Side-chain swaps in a nanobody modelled against a bacterial DUF2185 protein

The target is a bacterial DUF2185 domain-containing protein, possibly a single domain of it: MLNQIQIAGLPKPMDSWPFDQSPDCAVITLRQILDGTAAILEVSHDSDDHGWQFMTPGDPKEEDLVLICFSHLIELDSSLLELAQLEPGWIATRVSPGKPWRCEPNPDEAR

The starting nanobody, numbered sequentially along its chain like the target, is: EVQLVESGGGVVQPGGSLRLSCVASRIDLSGRIMAWYRQTPGNQRDWLATIDKDGQTFYADSVKGRFTVSRDNAKNTVYLQMNSLRPEDTALYYCRDDYRKYWGQGTLVTVSS

Predicted starting complex, target first:
Amino acid sequence: MLNQIQIAGLPKPMDSWPFDQSPDCAVITLRQILDGTAAILEVSHDSDDHGWQFMTPGDPKEEDLVLICFSHLIELDSSLLELAQLEPGWIATRVSPGKPWRCEPNPDEAR
Amino acid sequence: EVQLVESGGGVVQPGGSLRLSCVASRIDLSGRIMAWYRQTPGNQRDWLATIDKDGQTFYADSVKGRFTVSRDNAKNTVYLQMNSLRPEDTALYYCRDDYRKYWGQGTLVTVSS
Repeated sequence: MLNQIQIAGLPKPMDSWPFDQSPDCAVITLRQILDGTAAILEVSHDSDDHGWQFMTPGDPKEEDLVLICFSHLIELDSSLLELAQLEPGWIATRVSPGKPWRCEPNPDEAR
Repeated sequence: EVQLVESGGGVVQPGGSLRLSCVASRIDLSGRIMAWYRQTPGNQRDWLATIDKDGQTFYADSVKGRFTVSRDNAKNTVYLQMNSLRPEDTALYYCRDDYRKYWGQGTLVTVSS
């Protein structure tokens, strides 16, 4: 049985945080994801700063981009723990929540 | 063409303060996630601080409590207030549109006695 990941505010620290950035690190997402009107269907792990972005398909409007603490985003959707090994410079996509992730090099990282 | 221009760098003694500015041309910063980074020769750029459109801020542990990121949308400008500066803060400082990956040209900060 995999260990439960415990996130900020718990009385005992967990040493099972599996991502390469701190649980307190800022990640980029959309206000529609935070308010529940859109699902997380794309996750990118940036090669230049090892940052993480949690998005829905398409080109977002600037006003819809928001920051959230990484641990709070994982509380919102714990299925994202499956992506802890997503390499910097890669993107993961899925057709809907609960479906398998497809991981590939991010074409937007072309040099 | 979009440009981010940093200014306010210079030479300062340890314990001193500097305020860096990042002014944008041809884009409106008011909806954007903006960040500050720094780089020493031979190293990757290190993330320092990020601010979103609503003023929410995040900081690297190395600068927490000493650096403050802020924005003034009326001036199309993002700031980095740097206090209690140390010699290890000597670096070239960059601002960045963190989602679109547009970098500034950098401003040099030297902390030395």

Binding was never measured, and every structure and effect described here comes from a structure prediction model.

The first variant, Y99->I in the binder's CDR3, greatly reduces predicted binding. The tyrosine rests against target I28, Q53, M55, P60 and L65, whereas with isoleucine the model cannot place the nanobody reliably. In this setting, the smaller side chain probably covers too little of that largely hydrophobic patch. The starting sequence remains the working design.

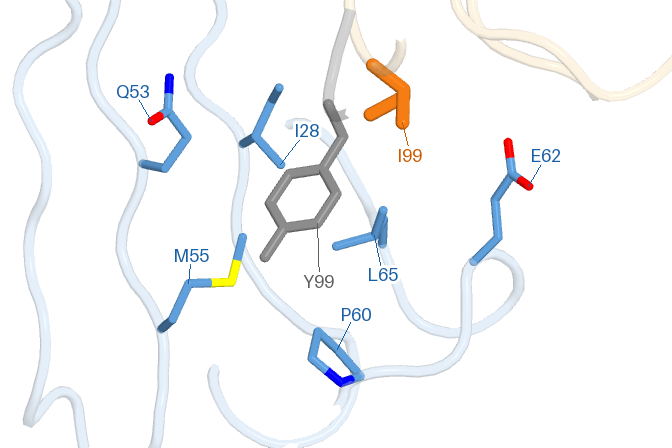
Y99->I near target I28, M55, P60 and L65, with the old side chain in gray, the new one in orange and target residues in blue. Here and below, any dashes link polar atoms that lie close in one sampled model; a bond that most other predictions lack is treated as absent in the text.

Pairing Y99->I with R100->H also makes the modelled interaction much weaker. Binder R100 forms salt bridges with target D59 and E62 and a hydrogen bond to the backbone of P60, but the variant has no dependable pose for comparison. Since the swap at 99 is damaging alone, this says little about histidine at 100.

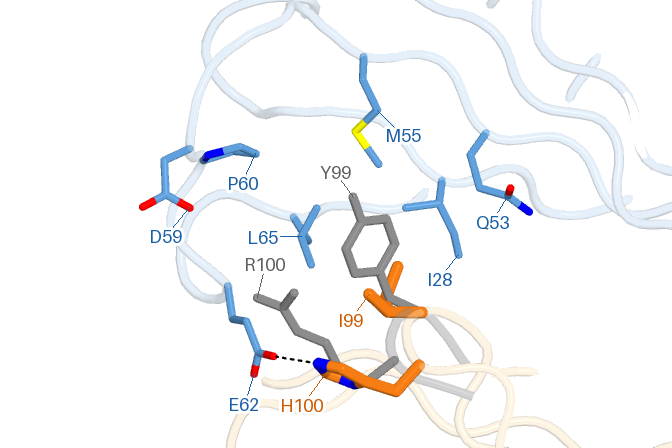
Y99->I and R100->H beside target I28, D59, P60, E62 and L65.

With Y99->T, predicted binding again falls sharply. Threonine is short and polar, a poor substitute for a ring lying across target I28, M55 and L65. The placement of the nanobody becomes uncertain, plausibly because that nonpolar cover is lost.

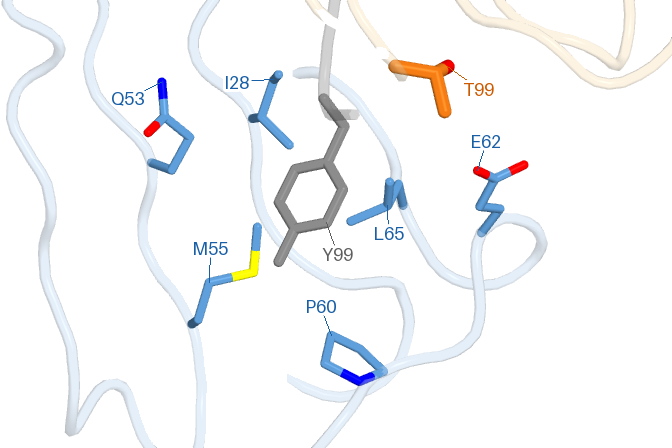
Y99->T with target I28, Q53, M55, P60 and L65.

In CDR2, K53->L leaves the modelled interaction far weaker. The binder's lysine lies along target E63 and donates hydrogen bonds to the backbone of E63 and L65. Leucine has neither a charge nor a side-chain donor, which may be why no convincing complex emerges.

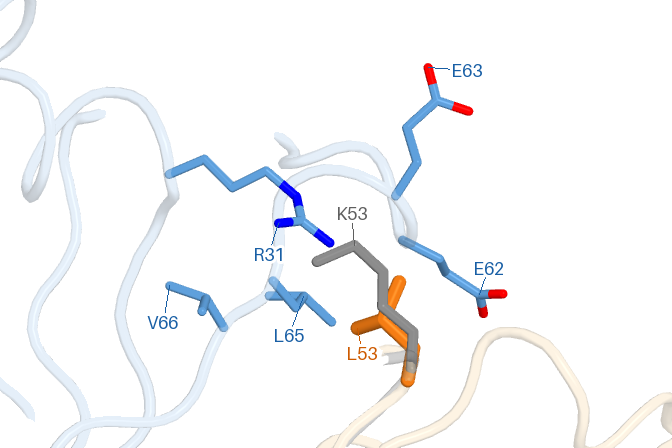
K53->L near target E62, E63 and L65.

Predicted binding is essentially unchanged by K53->R. The arginine still leans on target E63, but it loses the backbone hydrogen bonds and approaches the like-charged target R31. Meanwhile, binder D54 gains a salt bridge with R31. The gains and losses appear to cancel, and the lysine stays.

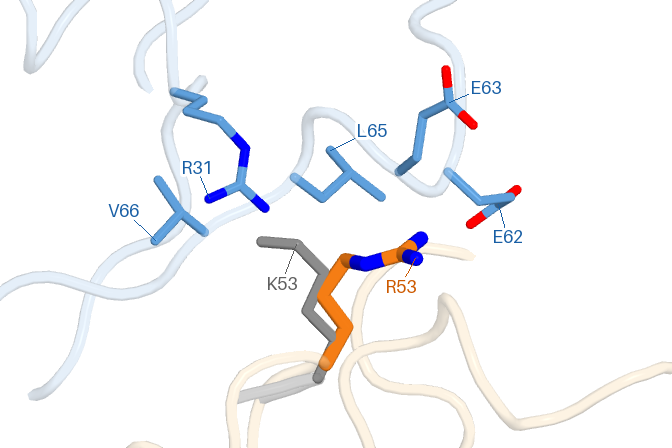
K53->R near target R31, E63 and L65.

Two CDR2 swaps made together, Q56->Y and F58->L, improve predicted binding. At 56, a hydrogen bond to the backbone of target L67 gives way to a ring resting on that residue. At 58, leucine keeps the phenylalanine's contacts with target A26, I68 and C69 but leaves L67. Binder W47 now meets target C25 and A26, and binder R96 settles against D49, although binder R100 lets go of D59 and P60. Better nonpolar packing on these strands is a likely explanation, but neither swap can be credited separately. Both enter the working design.

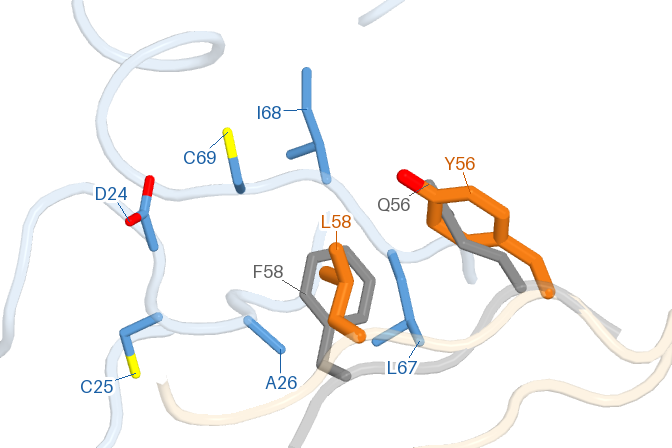
Q56->Y and F58->L with target C25, A26, L67, I68 and C69.

The modelled interaction gets stronger when D98->I and Y99->I are combined in CDR3. Binder D98 sat close to the like-charged target D49, whereas isoleucine only grazes D49 and I28. Binder I99 retains just L65 from the tyrosine's patch. Elsewhere, binder L58 trades target C69 for L67, and binder D61 meets target D24 with a backbone hydrogen bond.

Relief of charge repulsion may outweigh the lost packing. However, CDR2 has also changed since Y99->I was tried alone, so the swap at 98 need not be the only reason that isoleucine is now tolerated. Both swaps are carried forward.

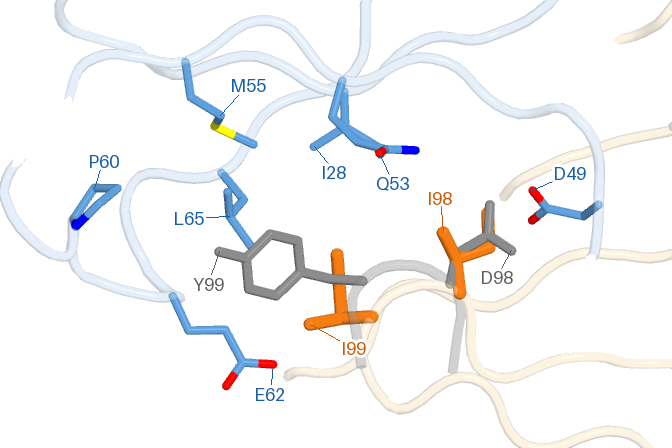
D98->I and Y99->I beside target I28, D49, P60 and L65.

A variant with L58->H and R96->K shows a large reduction in predicted binding. Histidine at 58 keeps target L67 but loses A26 and I68. In CDR3, the arginine bridged target D46, D48 and D49, while lysine reaches only D48 and D49. Binder Y56 also leaves target L67, and binder K53 loses its hydrogen bond to the E63 backbone. Either swap could be responsible, and neither is kept.

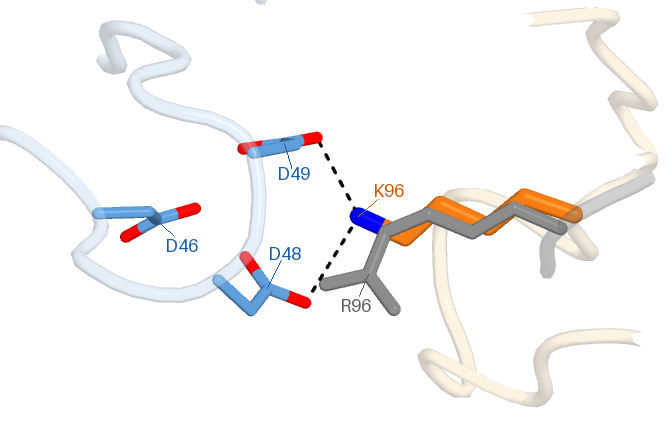
The R96->K swap with target D46, D48 and D49.

D52->Y in CDR2, together with K101->R in CDR3, weakens the modelled interaction severely. Binder D52 sits against target L67, and binder K101 forms a salt bridge with target D46. The variant cannot be positioned with confidence. A tyrosine may be too bulky at 52, but the arginine's share in the loss is unknown.

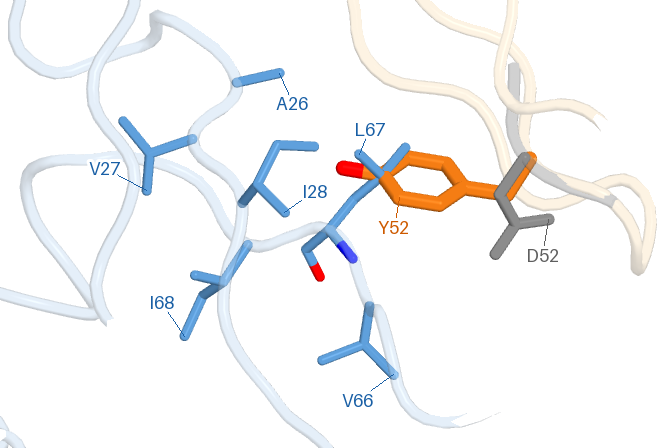
D52->Y laid onto the earlier design's pose, near target I28, V66 and L67.

On its own, L58->E causes a steep drop in predicted binding. The binder's leucine lies on target A26, L67 and I68, and with glutamate the model finds no reliable arrangement. Putting a carboxylate against nonpolar side chains would cost it water without offering a charged partner, which probably accounts for the drop.

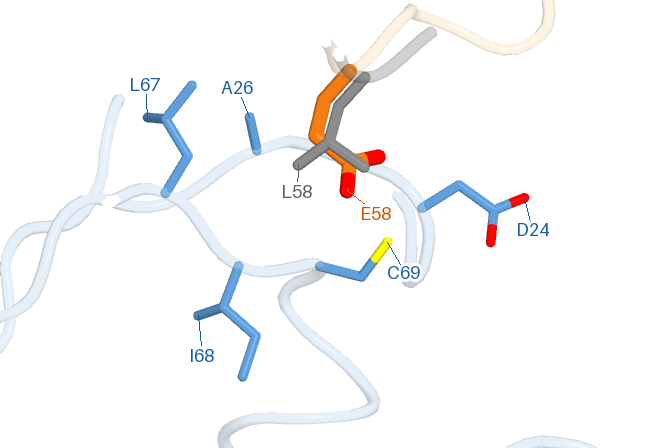
L58->E with target D24, A26, L67 and I68.

Predicted binding is reduced by R96->Y. The tyrosine touches target D49 and forms a hydrogen bond with it, but the salt bridges to D46, D48 and D49 disappear. Binder W103 also leaves target D48. New packing by binder I98 on target I28, and by binder K101 on D46 and D48, does not make up the difference. This acidic cluster seems to prefer a positive charge, so R96 is retained.

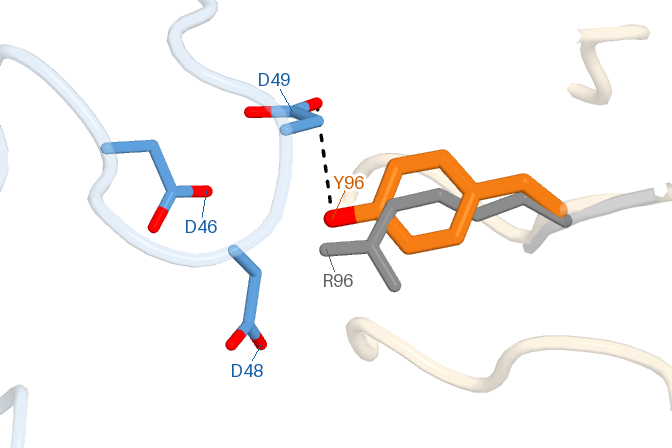
R96->Y facing target D46, D48 and D49.

When L58->R accompanies R96->K, the modelled interaction gets much weaker. Arginine at 58 touches target A26 and C69 but gives up L67 and I68, and lysine at 96 again misses target D46. Binder I98 gains target I28, while binder K53 loses its backbone hydrogen bond to E63. The result fits a preference for a nonpolar residue at 58, though the lysine may also contribute.

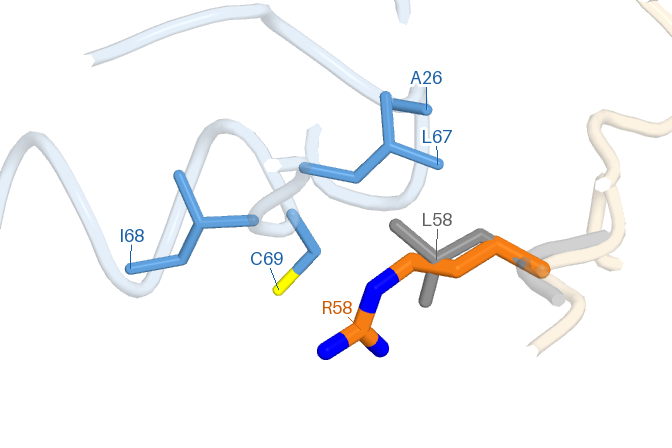
The L58->R swap with target A26, L67, I68 and C69.

The CDR3 pair I99->F and R100->H reduces predicted binding. Phenylalanine adds target P60 to the contact with L65, and binder I98 reaches target I28. Histidine, however, only brushes target E62, where arginine made a salt bridge, and binder K53 loses its hydrogen bond to the E63 backbone. This variant alone cannot show which swap matters, and the working design stays as it is.

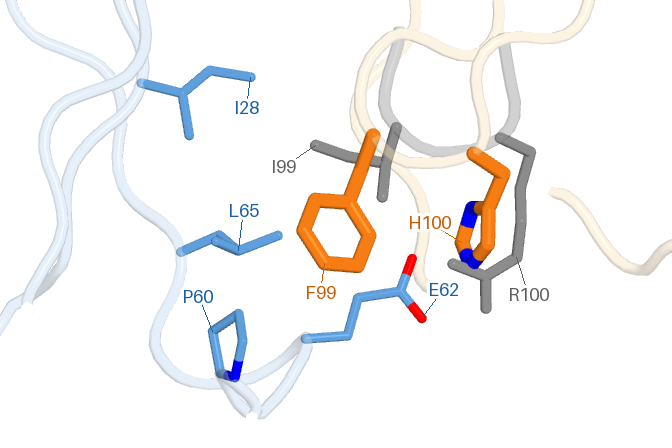
I99->F and R100->H near target I28, P60, E62 and L65.

In CDR1, I33->L makes the modelled interaction far weaker. The binder's isoleucine touches target I28 and L67, whereas leucine touches L65 and L67, with binder I98 taking up I28. The two side chains differ only in branching, so a close fit of shape may matter here, but the contacts do not explain so large a loss.

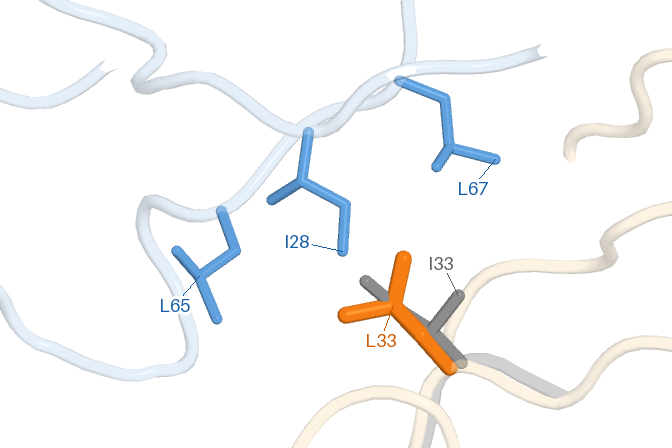
I33->L among target I28, L65 and L67.

Made alone, R100->H improves predicted binding. The salt bridge with target E62 is replaced by a glancing contact, and the neighbouring binder I99 now packs against target I28. The shorter residue may let CDR3 sit better on the hydrophobic patch. The result also points to phenylalanine as the liability in the earlier pairing with I99->F. Histidine joins the working design.

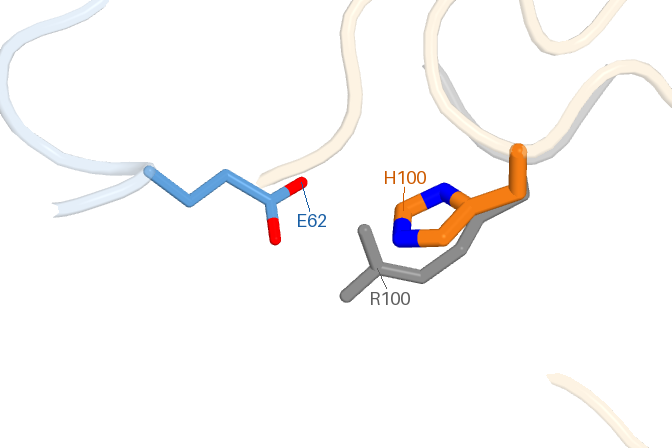
R100->H beside target E62.

Predicted binding is heavily reduced by T50->W with K53->N, both in CDR2. Binder T50 rests on target L67, and binder K53 lies against target E63, near R31. No trustworthy pose is obtained for the variant. Tryptophan may crowd L67, and asparagine removes a long, positive side chain as leucine did, but the effects cannot be separated.

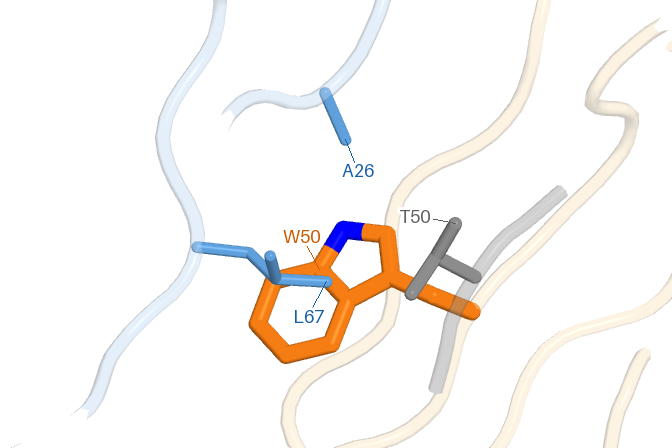
The T50->W swap with target A26 and L67.

With I98->P, the modelled interaction gets stronger. Proline keeps the contact with target I28, and its backbone gains a hydrogen bond to target Q53, while binder I33 adds target L65. This comes despite the loss of hydrogen bonds from binder Y37 to target D49 and from binder W103 to D48, and of the salt bridge between binder R96 and D48. Proline restricts the backbone and may hold CDR3 in a suitable shape. The swap is adopted.

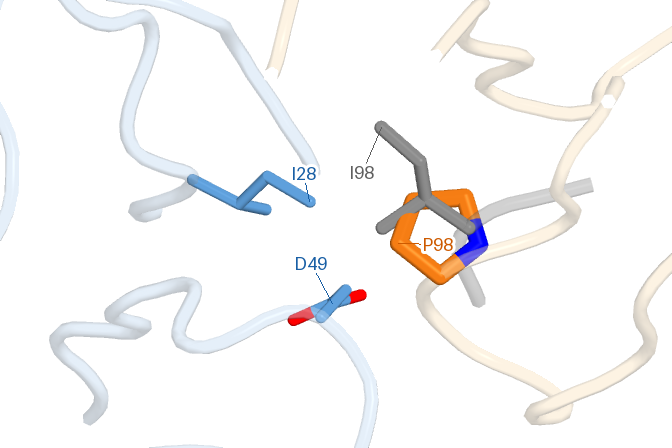
I98->P near target I28 and D49.

I51->P in CDR2 greatly reduces predicted binding. Both residues are only marginally in contact with target L67, so the effect is probably indirect. Binder Y56 loses target L67 and binder L58 loses C69, although binder Y37 and K53 regain hydrogen bonds to target D49 and the L65 backbone. Proline lacks a backbone amide hydrogen and may distort the strand leading into CDR2. The isoleucine is kept.

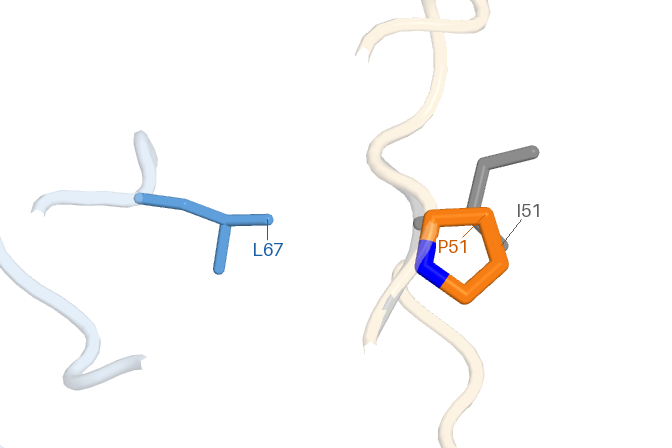
I51->P beside target L67.

The best design overall carries Q56->Y, F58->L, D98->P (by way of isoleucine), Y99->I and R100->H. Its predicted binding is greatly improved over the start, and its interface is modelled with confidence. Its sequence is: EVQLVESGGGVVQPGGSLRLSCVASRIDLSGRIMAWYRQTPGNQRDWLATIDKDGYTLYADSVKGRFTVSRDNAKNTVYLQMNSLRPEDTALYYCRDPIHKYWGQGTLVTVSS

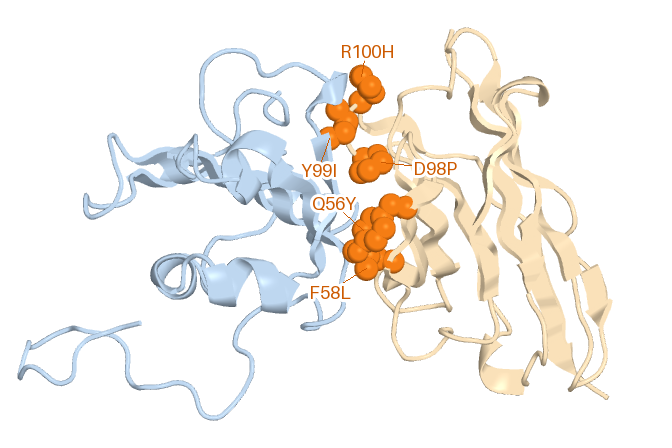
The whole final complex, with the target in pale blue, the binder in pale orange and side chains that differ from the start as orange spheres.

The predictions favor a binder that covers the target's hydrophobic strand residues A26, I28, L65, L67, I68 and C69 with well-fitting side chains. Binder I33, P98 and I99 share I28, while T50, D52, Y56 and L58 gather around L67, and framework W47 covers target D24 to A26. The preferred choices are isoleucine at 33, a nonpolar residue at 58, with leucine paired with tyrosine at 56, and proline at 98. Isoleucine suits 99 only in the later context, with CDR2 altered and the acid at 98 removed.

Around this core, the model favors positive charge facing the target's acids. Binder R96 pairs with D46 and D49, K101 with D46 and E109, and a long basic residue at 53 lies against E63. Position 100 does better with histidine, which ends up hydrogen bonded to target E62, than with arginine. The swaps to avoid are those that put a charge at 58, remove the charge at 53 or 96, or introduce leucine at 33, proline at 51 or phenylalanine at 99 in the later context. An acid at 98 and bulky rings at 50 or 52 also look unfavorable, although that evidence comes only from paired swaps.